# Fitting an antibody Fv to a bacterial four-helix bundle copper-binding protein

A phenylalanine stands out on this face of the target, a bacterial four-helix bundle copper-binding protein. Its ring sits on a helix among mostly charged and polar neighbours, and the binder is an antibody Fv that covers this patch.

Target sequence: MKSGYEECIKACRECLEACNHCFDKCLMEEEAGMMAECIRLDRECAEMCGYAIQAMTRNSPYAEDICQLCAKVCEACGNECSQHKHDHCQFCAESCFACAEACRKMAS

Starting design: VH: QVQLVQSGAEVKKPGASVKVSCKASGYIFTEYFLHWVRQAPGQGLEWMGYIEPEMQFVKYNEKFKGKATMTSDTSASTAYMELSSLRSDDTAVYYCARLGTNKGDLRDYWGQGTTVTVSS VL: DIVMTQSPSTLSASVGDRVTITCKASQSVSKMLAWYQQKPGKAPKLLISDAHILASGVPSRFSGSGSGTEFTLTISSLQPDDFATYFCQQRKLISATFGQGTKLEIK

The two are predicted to dock like this:
């Protein structure tokens, strides 16, 4: 019954951590205004990943719908972060794309 | 000016461990990942992994999981790589590097390399 | 992981020759590929980023091309300083992997 959840939960946890780290580092940049969309999407993505983890761990009847939304949010965040030169943005983007893929598999 | 200065050469016996250091200067240490790259004698470059130095997020090349342990000390602006259970085929030059990303031309900065020799 | 395969492993050439080194990726890396030059006893030196963009201070006789899974490094007219080992590296993932290298030797 929980087959596939463990892999997706791991991906969401790593993505949550990467997005929160990226959020913090982007706020510290001298040109934080140029990072505004990255910052916003990092916040959205980290919160969405946390919610998906909770839904999966309690076997919510909505876990697959929540993961479907999580995949969209992670993909948007990944696309935005991948456009920035900073290591934390590239790390976040890689983590977000992996999470989006894991969530899509879980929701299909 | 960005510099990565590595610890000196090491000679070890099989079964021992070694800890290579990489001291960074000229930039904010917590803003960039550091990579470790191995080059055995007469061989190519092998990416070993990276560390995010503040939170110590680490990713290892699967080949080096269990062999290498990467850590950092932000107060010293220093990254470390420990190799355990050394064997003769761990003999190599080990580099730390701050690599450019896939966006724009970012300069690479490489340490001078640390030679680790494992011999009985 | 993305596997990078170079060819040839060794290439002999003379000063003035045009040489081409090939790098193949196990999956598409778009244009996110770097080329390095390494001389014995020294750390690698970045030559080209983003498949085509010369790093600062690199002579214009070096050029890169390709996208997706196949890439080439071309040296249009070899100079004595160009005899070295050359590596490609994918940069699509921050988990950056290298090709096995191509040794360019004087003939």
């Amino acid at each position: 019954m929980k087959s596939g959840y463990e892999e997706c939960i791991k991906a969401c946890r790593e993505c949550l951590e990467a997005c929160n780290h990226c959020f913090d580092k982007c706020l510290m940049e001298e040109e934080a205004g140029m990072m505004a969309e990255c910052i916003r999407l990092d916040r959205e993505c980290a919160e969405m990943c946390g919610y998906a983890i909770q839904a999966m761990t309690r076997n919510s009847p909505y876990a697959e719908d929540i993961c479907q939304l999580c995949a969209k949010v992670c993909e948007a965040c990944g696309n935005e972060c991948s456009q920035h030169k900073h290591d934390h943005c590239q790390f976040c983007a890689e983590s977000c794309f992996a999470c989006a893929e894991a969530c899509r598999k879980m929701a299909s | 000016q960005v510099q990565l200065v590595q610890s000196g050469a090491e000679v070890k016996k099989p079964g021992a461990s070694v800890k290579v250091s990489c001291k960074a200067s000229g930039y904010i240490f917590t803003e960039y990942f550091l990579h470790w790259v191995r080059q055995a004698p007469g061989q190519g470059l092998e990416w070993m992994g990276y560390i995010e130095p503040e939170m110590q997020f680490v990713k290892y090349n699967e080949k080096f999981k269990g062999k290498a342990t990467m850590t950092s000390d932000t107060s010293a602006s220093t990254a470390y790589m420990e190799l355990s259970s050394l064997r003769s085929d761990d003999t190599a030059v080990y580099y730390c590097a701050r690599l450019g990303t896939n966006k724009g031309d970012l300069r690479d900065y490489w340490g001078q390399g640390t030679t680790v020799t494992v011999s009985s | 992981d993305i596997v990078m395969t170079q060819s040839p492993s060794t290439l002999s050439a003379s000063v003035g020759d045009r040489v081409t080194i090939t790098c193949k990726a196990s999956q598409s890396v778009s244009k996110m590929l770097a080329w390095y030059q390494q001389k014995p006893g020294k750390a690698p030196k970045l030559l080209i980023s983003d498949a085509h963009i010369l790093a600062s201070g690199v002579p214009s006789r070096f050029s890169g091309s390709g996208s997706g899974t196949e890439f080439t490094l071309t040296i249009s007219s070899l100079q004595p300083d160009d005899f070295a080992t050359y590596f490609c590296q994918q940069r699509k993932l921050i988990s950056a992997t290298f090709g096995q290298g191509t040794k360019l030797e004087i003939k």

Numbering is sequential along each chain, and binder residues are always marked heavy or light. Every structure and outcome here comes from a prediction model, with no binding measured.

That phenylalanine, target F91, starts out against heavy F33, heavy Y50 and heavy F57. Salt bridges on either side join heavy E54 to target K25 and heavy K59 to target E94. Each trial is made from the best design so far, called the reference, and compared with it.

## 1. Heavy Y32Q/E54G

Heavy Y32Q/E54G is predicted to be very harmful. In the reference, heavy Y32 in CDR-H1 only grazes target D87, while heavy E54 in CDR-H2 pairs with target K25. The variant cannot be placed reliably. Glycine removes the charge and may loosen the loop, making it the likelier cause, but the substitutions are not separated.

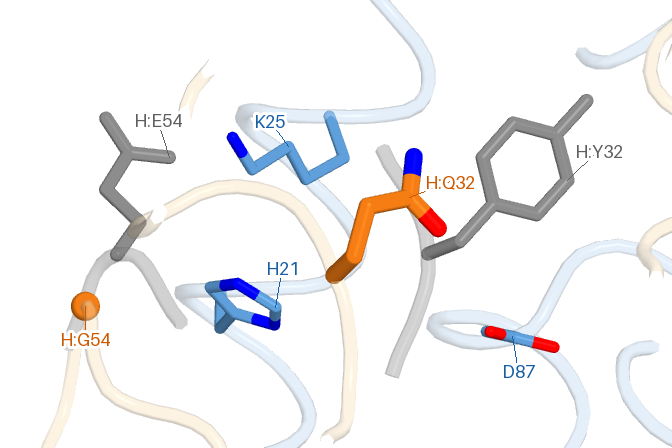
Heavy Y32Q/E54G near target H21, K25 and D87, with old side chains gray, new ones orange and target residues blue. Throughout, dashed lines are the polar contacts of just the one model drawn; the text goes by what most predictions agree on, which may be fewer bonds.

## 2. Heavy N102L

With heavy N102L, the design is far less likely to bind, by the model. This CDR-H3 asparagine hydrogen-bonds to target Q90, and the leucine variant has no dependable pose. Leucine is similar in size but lacks the amide, which suggests that polarity matters here.

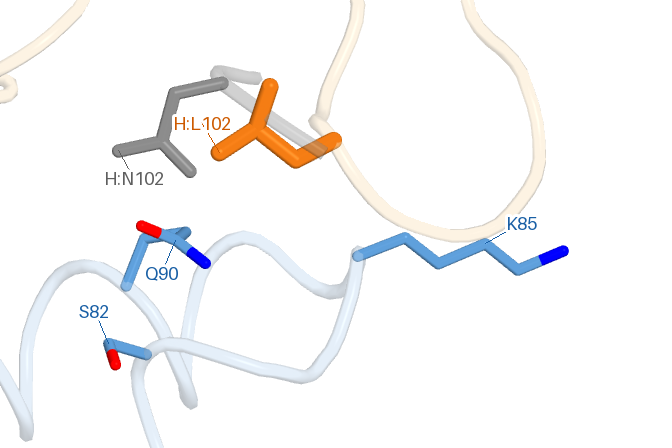
Heavy N102L laid onto the reference pose, beside target S82, K85 and Q90.

## 3. Heavy F57Y

Heavy F57Y is predicted to do severe harm. The original CDR-H2 ring lies against target E17, H21 and F91, whereas the tyrosine version finds no convincing placement. Only a hydroxyl is added, so it may be crowded or buried without a partner.

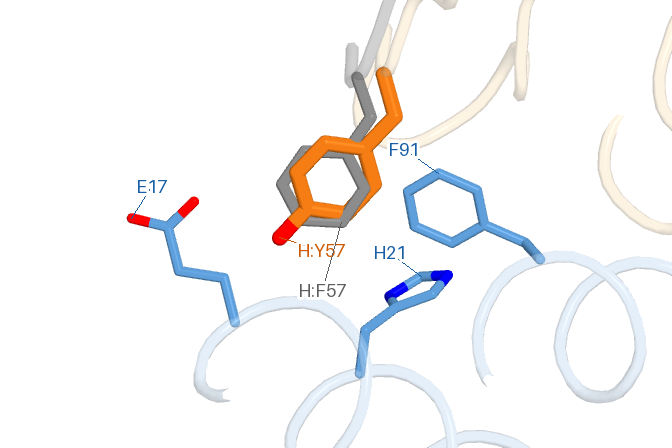
Heavy F57Y with target E17, H21 and F91.

## 4. Heavy E54R

By the model, heavy E54R makes binding much less likely. The glutamate that pairs with target K25 becomes a positive residue, and no trustworthy complex emerges. Repulsion from the lysine is a plausible explanation, as is simply losing the salt bridge.

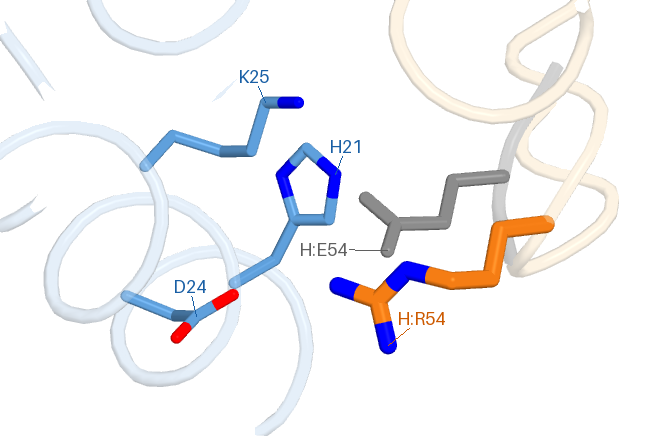
Heavy E54R with target H21, D24 and K25.

## 5. Heavy M55L/light L93Y

The pair heavy M55L/light L93Y is predicted to be strongly harmful. Beforehand, heavy M55 in CDR-H2 brushes target H21, and light L93 in CDR-L3 rests on target E94. Tyrosine may be too bulky there, but without a reliable pose or separate substitutions, the cause stays open.

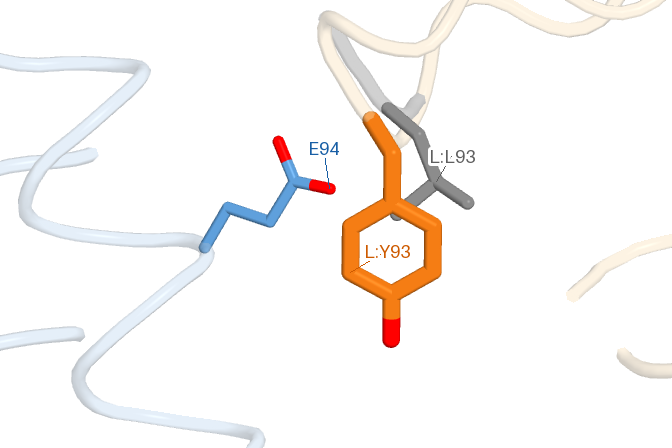
Light L93Y beside target E94.

## 6. Heavy E54D/K59R

Heavy E54D/K59R leaves the design far less likely to bind, by the model. These CDR-H2 positions supply the salt bridges to target K25 and E94. Both charges are preserved, yet the variant has no credible placement. Aspartate is shorter and arginine has a broader tip, so reach or geometry probably matters at one position or both.

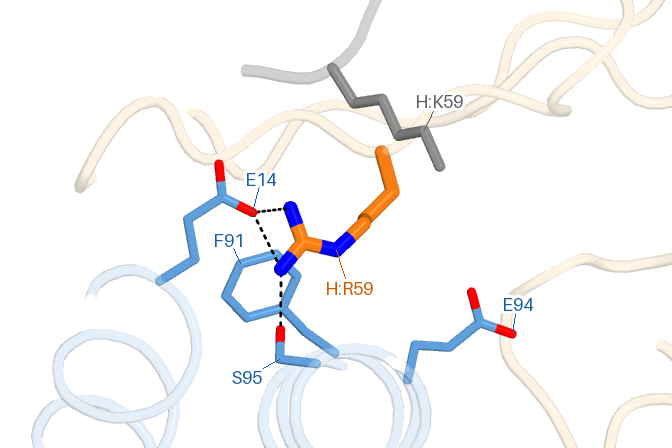
Heavy K59R with target E14, F91, E94 and S95.

## 7. Light I94L

Light I94L is predicted to be helpful, and this variant replaces the starting design as the reference. The CDR-L3 isoleucine touches target D87 and E94, with a backbone hydrogen bond to the latter. Leucine instead lies against target D87, Q90 and F91.

Nearby, light M32 gains contact with target Q90, light D50 meets target K85, and the light L93 backbone bonds to target Q90. Hydrogen bonds from the heavy T30 backbone to target K25 and from light S95 to target E94 disappear. Moving the side chain's branch outward seems to let the light chain settle better.

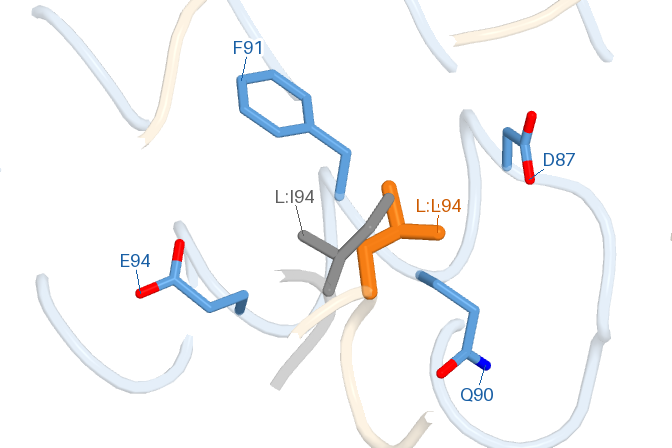
Light I94L with target D87, Q90, F91 and E94.

## 8. Light L94R

At the same position, light L94R is predicted to be very harmful. The leucine's fit against target D87, Q90 and F91 gives way to an uncertain pose. Despite the nearby acids, this spot appears to suit a compact hydrophobic residue better than a long, charged one.

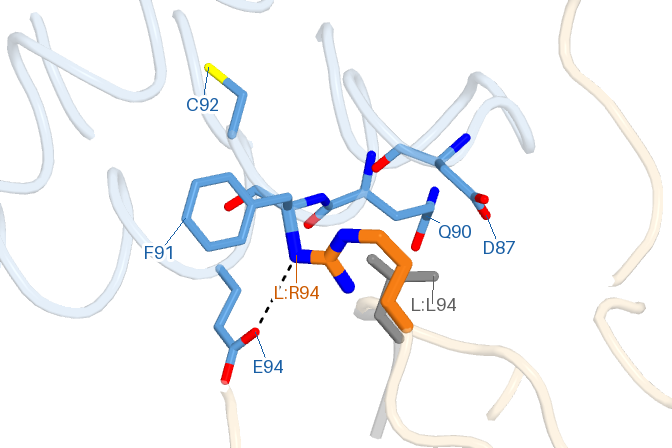
Light L94R with target D87, Q90, F91, C92 and E94.

## 9. Heavy F57K/light M32F

The model makes heavy F57K/light M32F much less likely to bind. In the reference, heavy F57 covers target E17, H21 and F91, and light M32 in CDR-L1 leans on target Q90. The variant cannot be docked with confidence. Trial 3 casts suspicion on losing the heavy-chain phenylalanine, although either substitution could contribute.

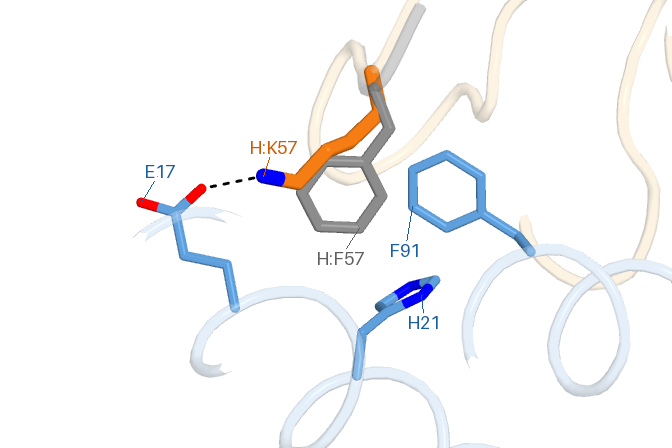
Heavy F57K with target E17, H21 and F91.

## 10. Heavy Y32T/F33I

Heavy Y32T/F33I is predicted to be harmful. Heavy position 32 still only grazes target D87. Its CDR-H1 neighbour keeps a backbone hydrogen bond to that aspartate, but isoleucine loses the ring's packing against target D87, H88 and F91, which may explain the decline.

Around target H21, a hydrogen bond passes from heavy E52 to heavy E54, and heavy M55 gains contact. The heavy K59 salt bridge to target E94 is lost, along with light M32's contact with target Q90.

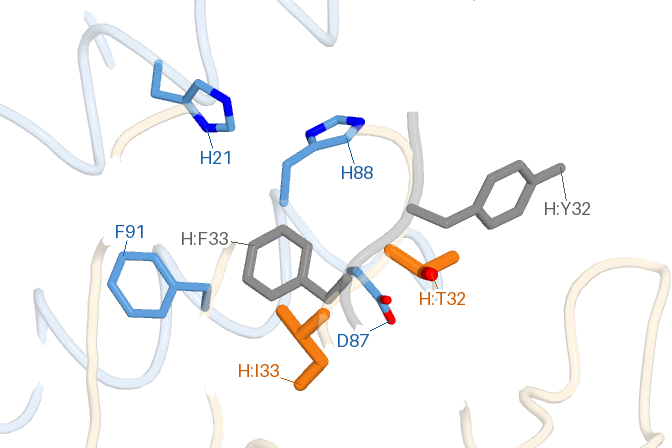
Heavy Y32T/F33I with target H21, D87, H88 and F91.

## 11. Heavy F33Y/K103M

Binding is less likely with heavy F33Y/K103M, by the model. Tyrosine keeps the contacts with target D87 and F91 but loses target H88. In CDR-H3, methionine rests on target H86 just as lysine does.

Heavy M55 gains contact with target H21, while heavy E52 loses its hydrogen bond there and light D50 stops packing against target K85. These scattered losses may add up, but neither substitution can be singled out.

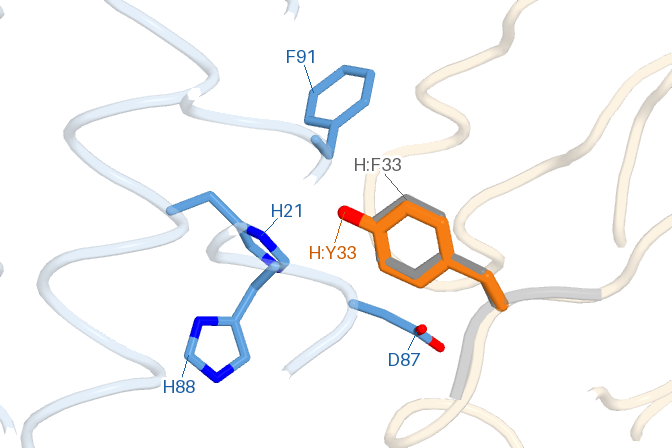
Heavy F33Y with target H21, D87, H88 and F91.

## 12. Light K92R

Light K92R is predicted to help and joins light I94L in the reference. The CDR-L3 lysine skims target Q90, and arginine extends that light touch to target S82 and F97. Meanwhile, heavy F33 loses contact with target H88. These contacts do not really explain the gain.

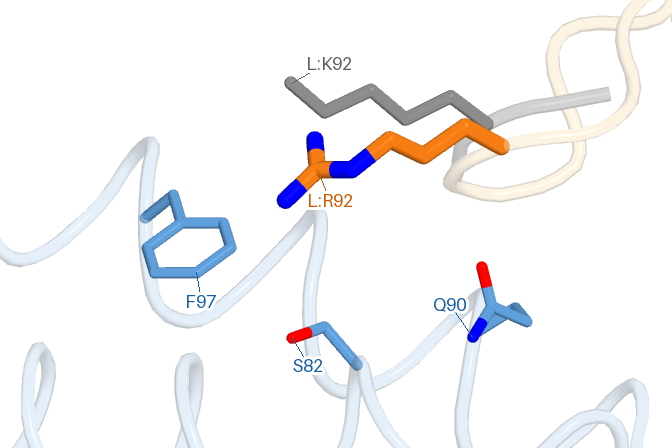
Light K92R with target S82, Q90 and F97.

## 13. Light D50K

Light D50K is far less likely to bind than the reference, by the model. The CDR-L2 aspartate lies against target K85 and forms a salt bridge with it, while lysine makes no lasting contact.

Light M32 also leaves target Q90, and light L93 loses its backbone bond to target Q90 and its contact with target A93. Heavy F57 picks up target A18. The charge reversal probably pushes this side of the light chain away.

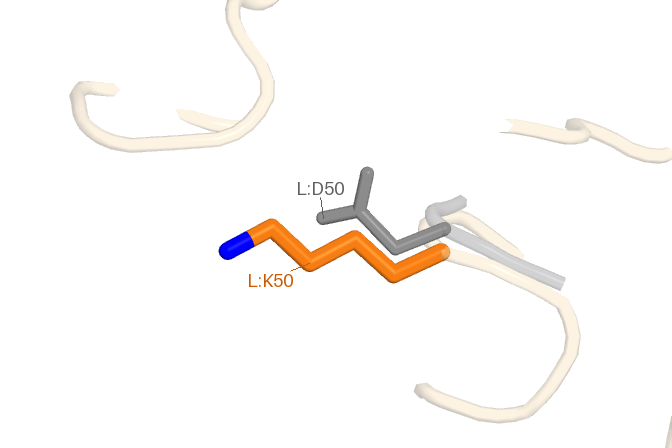
Light D50K, with the old binder laid onto the new pose and no target residue close enough to draw.

## 14. Heavy M55F/light M32F

Together, heavy M55F/light M32F are predicted to be helpful, and both enter the reference. Heavy position 55 goes from brushing target H21 to packing against it. Light position 32 moves from target Q90 to target K85, where heavy T101 also gains packing.

Rigid rings may cover the histidine and the lysine's hydrocarbon stem better than flexible methionines, though the credit cannot be divided. Light M32F is at least tolerated here, which points further toward heavy F57K as the problem in trial 9.

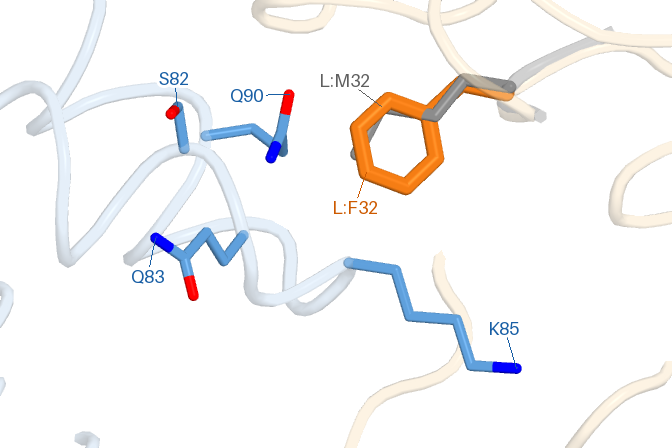
Light M32F with target S82, Q83, K85 and Q90.

## 15. Heavy F57K/K103G

Heavy F57K/K103G is predicted to be severely harmful. It removes the ring covering target E17, H21 and F91 and changes the CDR-H3 residue whose backbone now bonds to target E29. No reliable pose remains. Glycine could loosen that loop, but every variant lacking heavy F57 fares badly, so the missing phenylalanine is the stronger suspect.

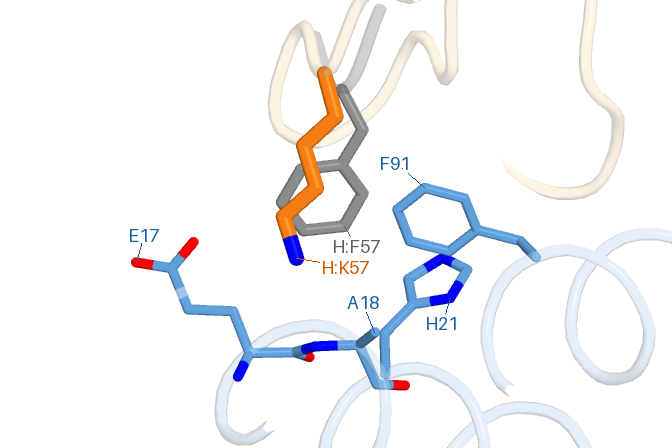
Heavy F57K laid onto the reference pose, with target E17, A18, H21 and F91.

## What this target wants from a binder

The best design comes from trial 14 and carries heavy M55F with light M32F/K92R/I94L. By the model, it is far more likely to bind than the start, and its interface is predicted with confidence.

Final design: VH: QVQLVQSGAEVKKPGASVKVSCKASGYIFTEYFLHWVRQAPGQGLEWMGYIEPEFQFVKYNEKFKGKATMTSDTSASTAYMELSSLRSDDTAVYYCARLGTNKGDLRDYWGQGTTVTVSS VL: DIVMTQSPSTLSASVGDRVTITCKASQSVSKFLAWYQQKPGKAPKLLISDAHILASGVPSRFSGSGSGTEFTLTISSLQPDDFATYFCQQRRLLSATFGQGTKLEIK

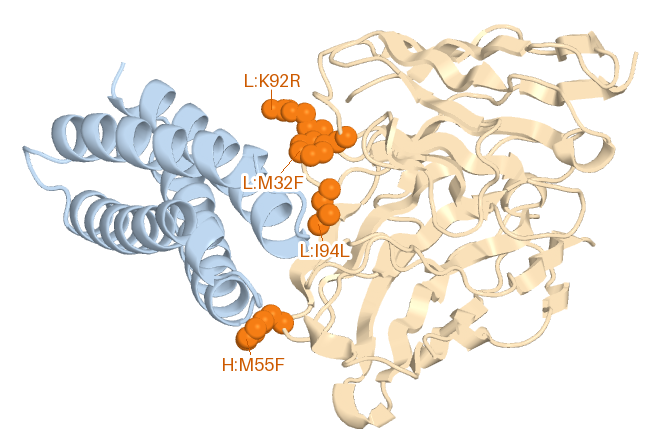
The final complex, with the target pale blue, the binder pale orange and side chains that differ from the start as orange spheres.

The predictions favor a hydrophobic cluster around target F91, made of phenylalanines at heavy 33 and 57, leucine at light 94, and the untested heavy Y50. Next to it, light L93 lies along target A93, E94 and F97. Phenylalanines at heavy 55 and light 32 are favored as a pair, covering target H21 and K85. Arginine is preferred at light 92 for unclear reasons.

Around that core, the model favors matched charges: heavy E54 for target K25, light D50 for target K85, and heavy K59 for target E94. Hydrogen bonds complete the site, from heavy E52 to target H21 and from heavy N102 to target D87, its partner in the final design.

The predictions argue against reversing the charge at heavy 54 or light 50, putting charge into the hydrophobic cluster, or replacing the amide at heavy 102 with a hydrocarbon. Conservative substitutions also need care, since a single added hydroxyl at heavy 57 is enough to make predicted binding far less likely.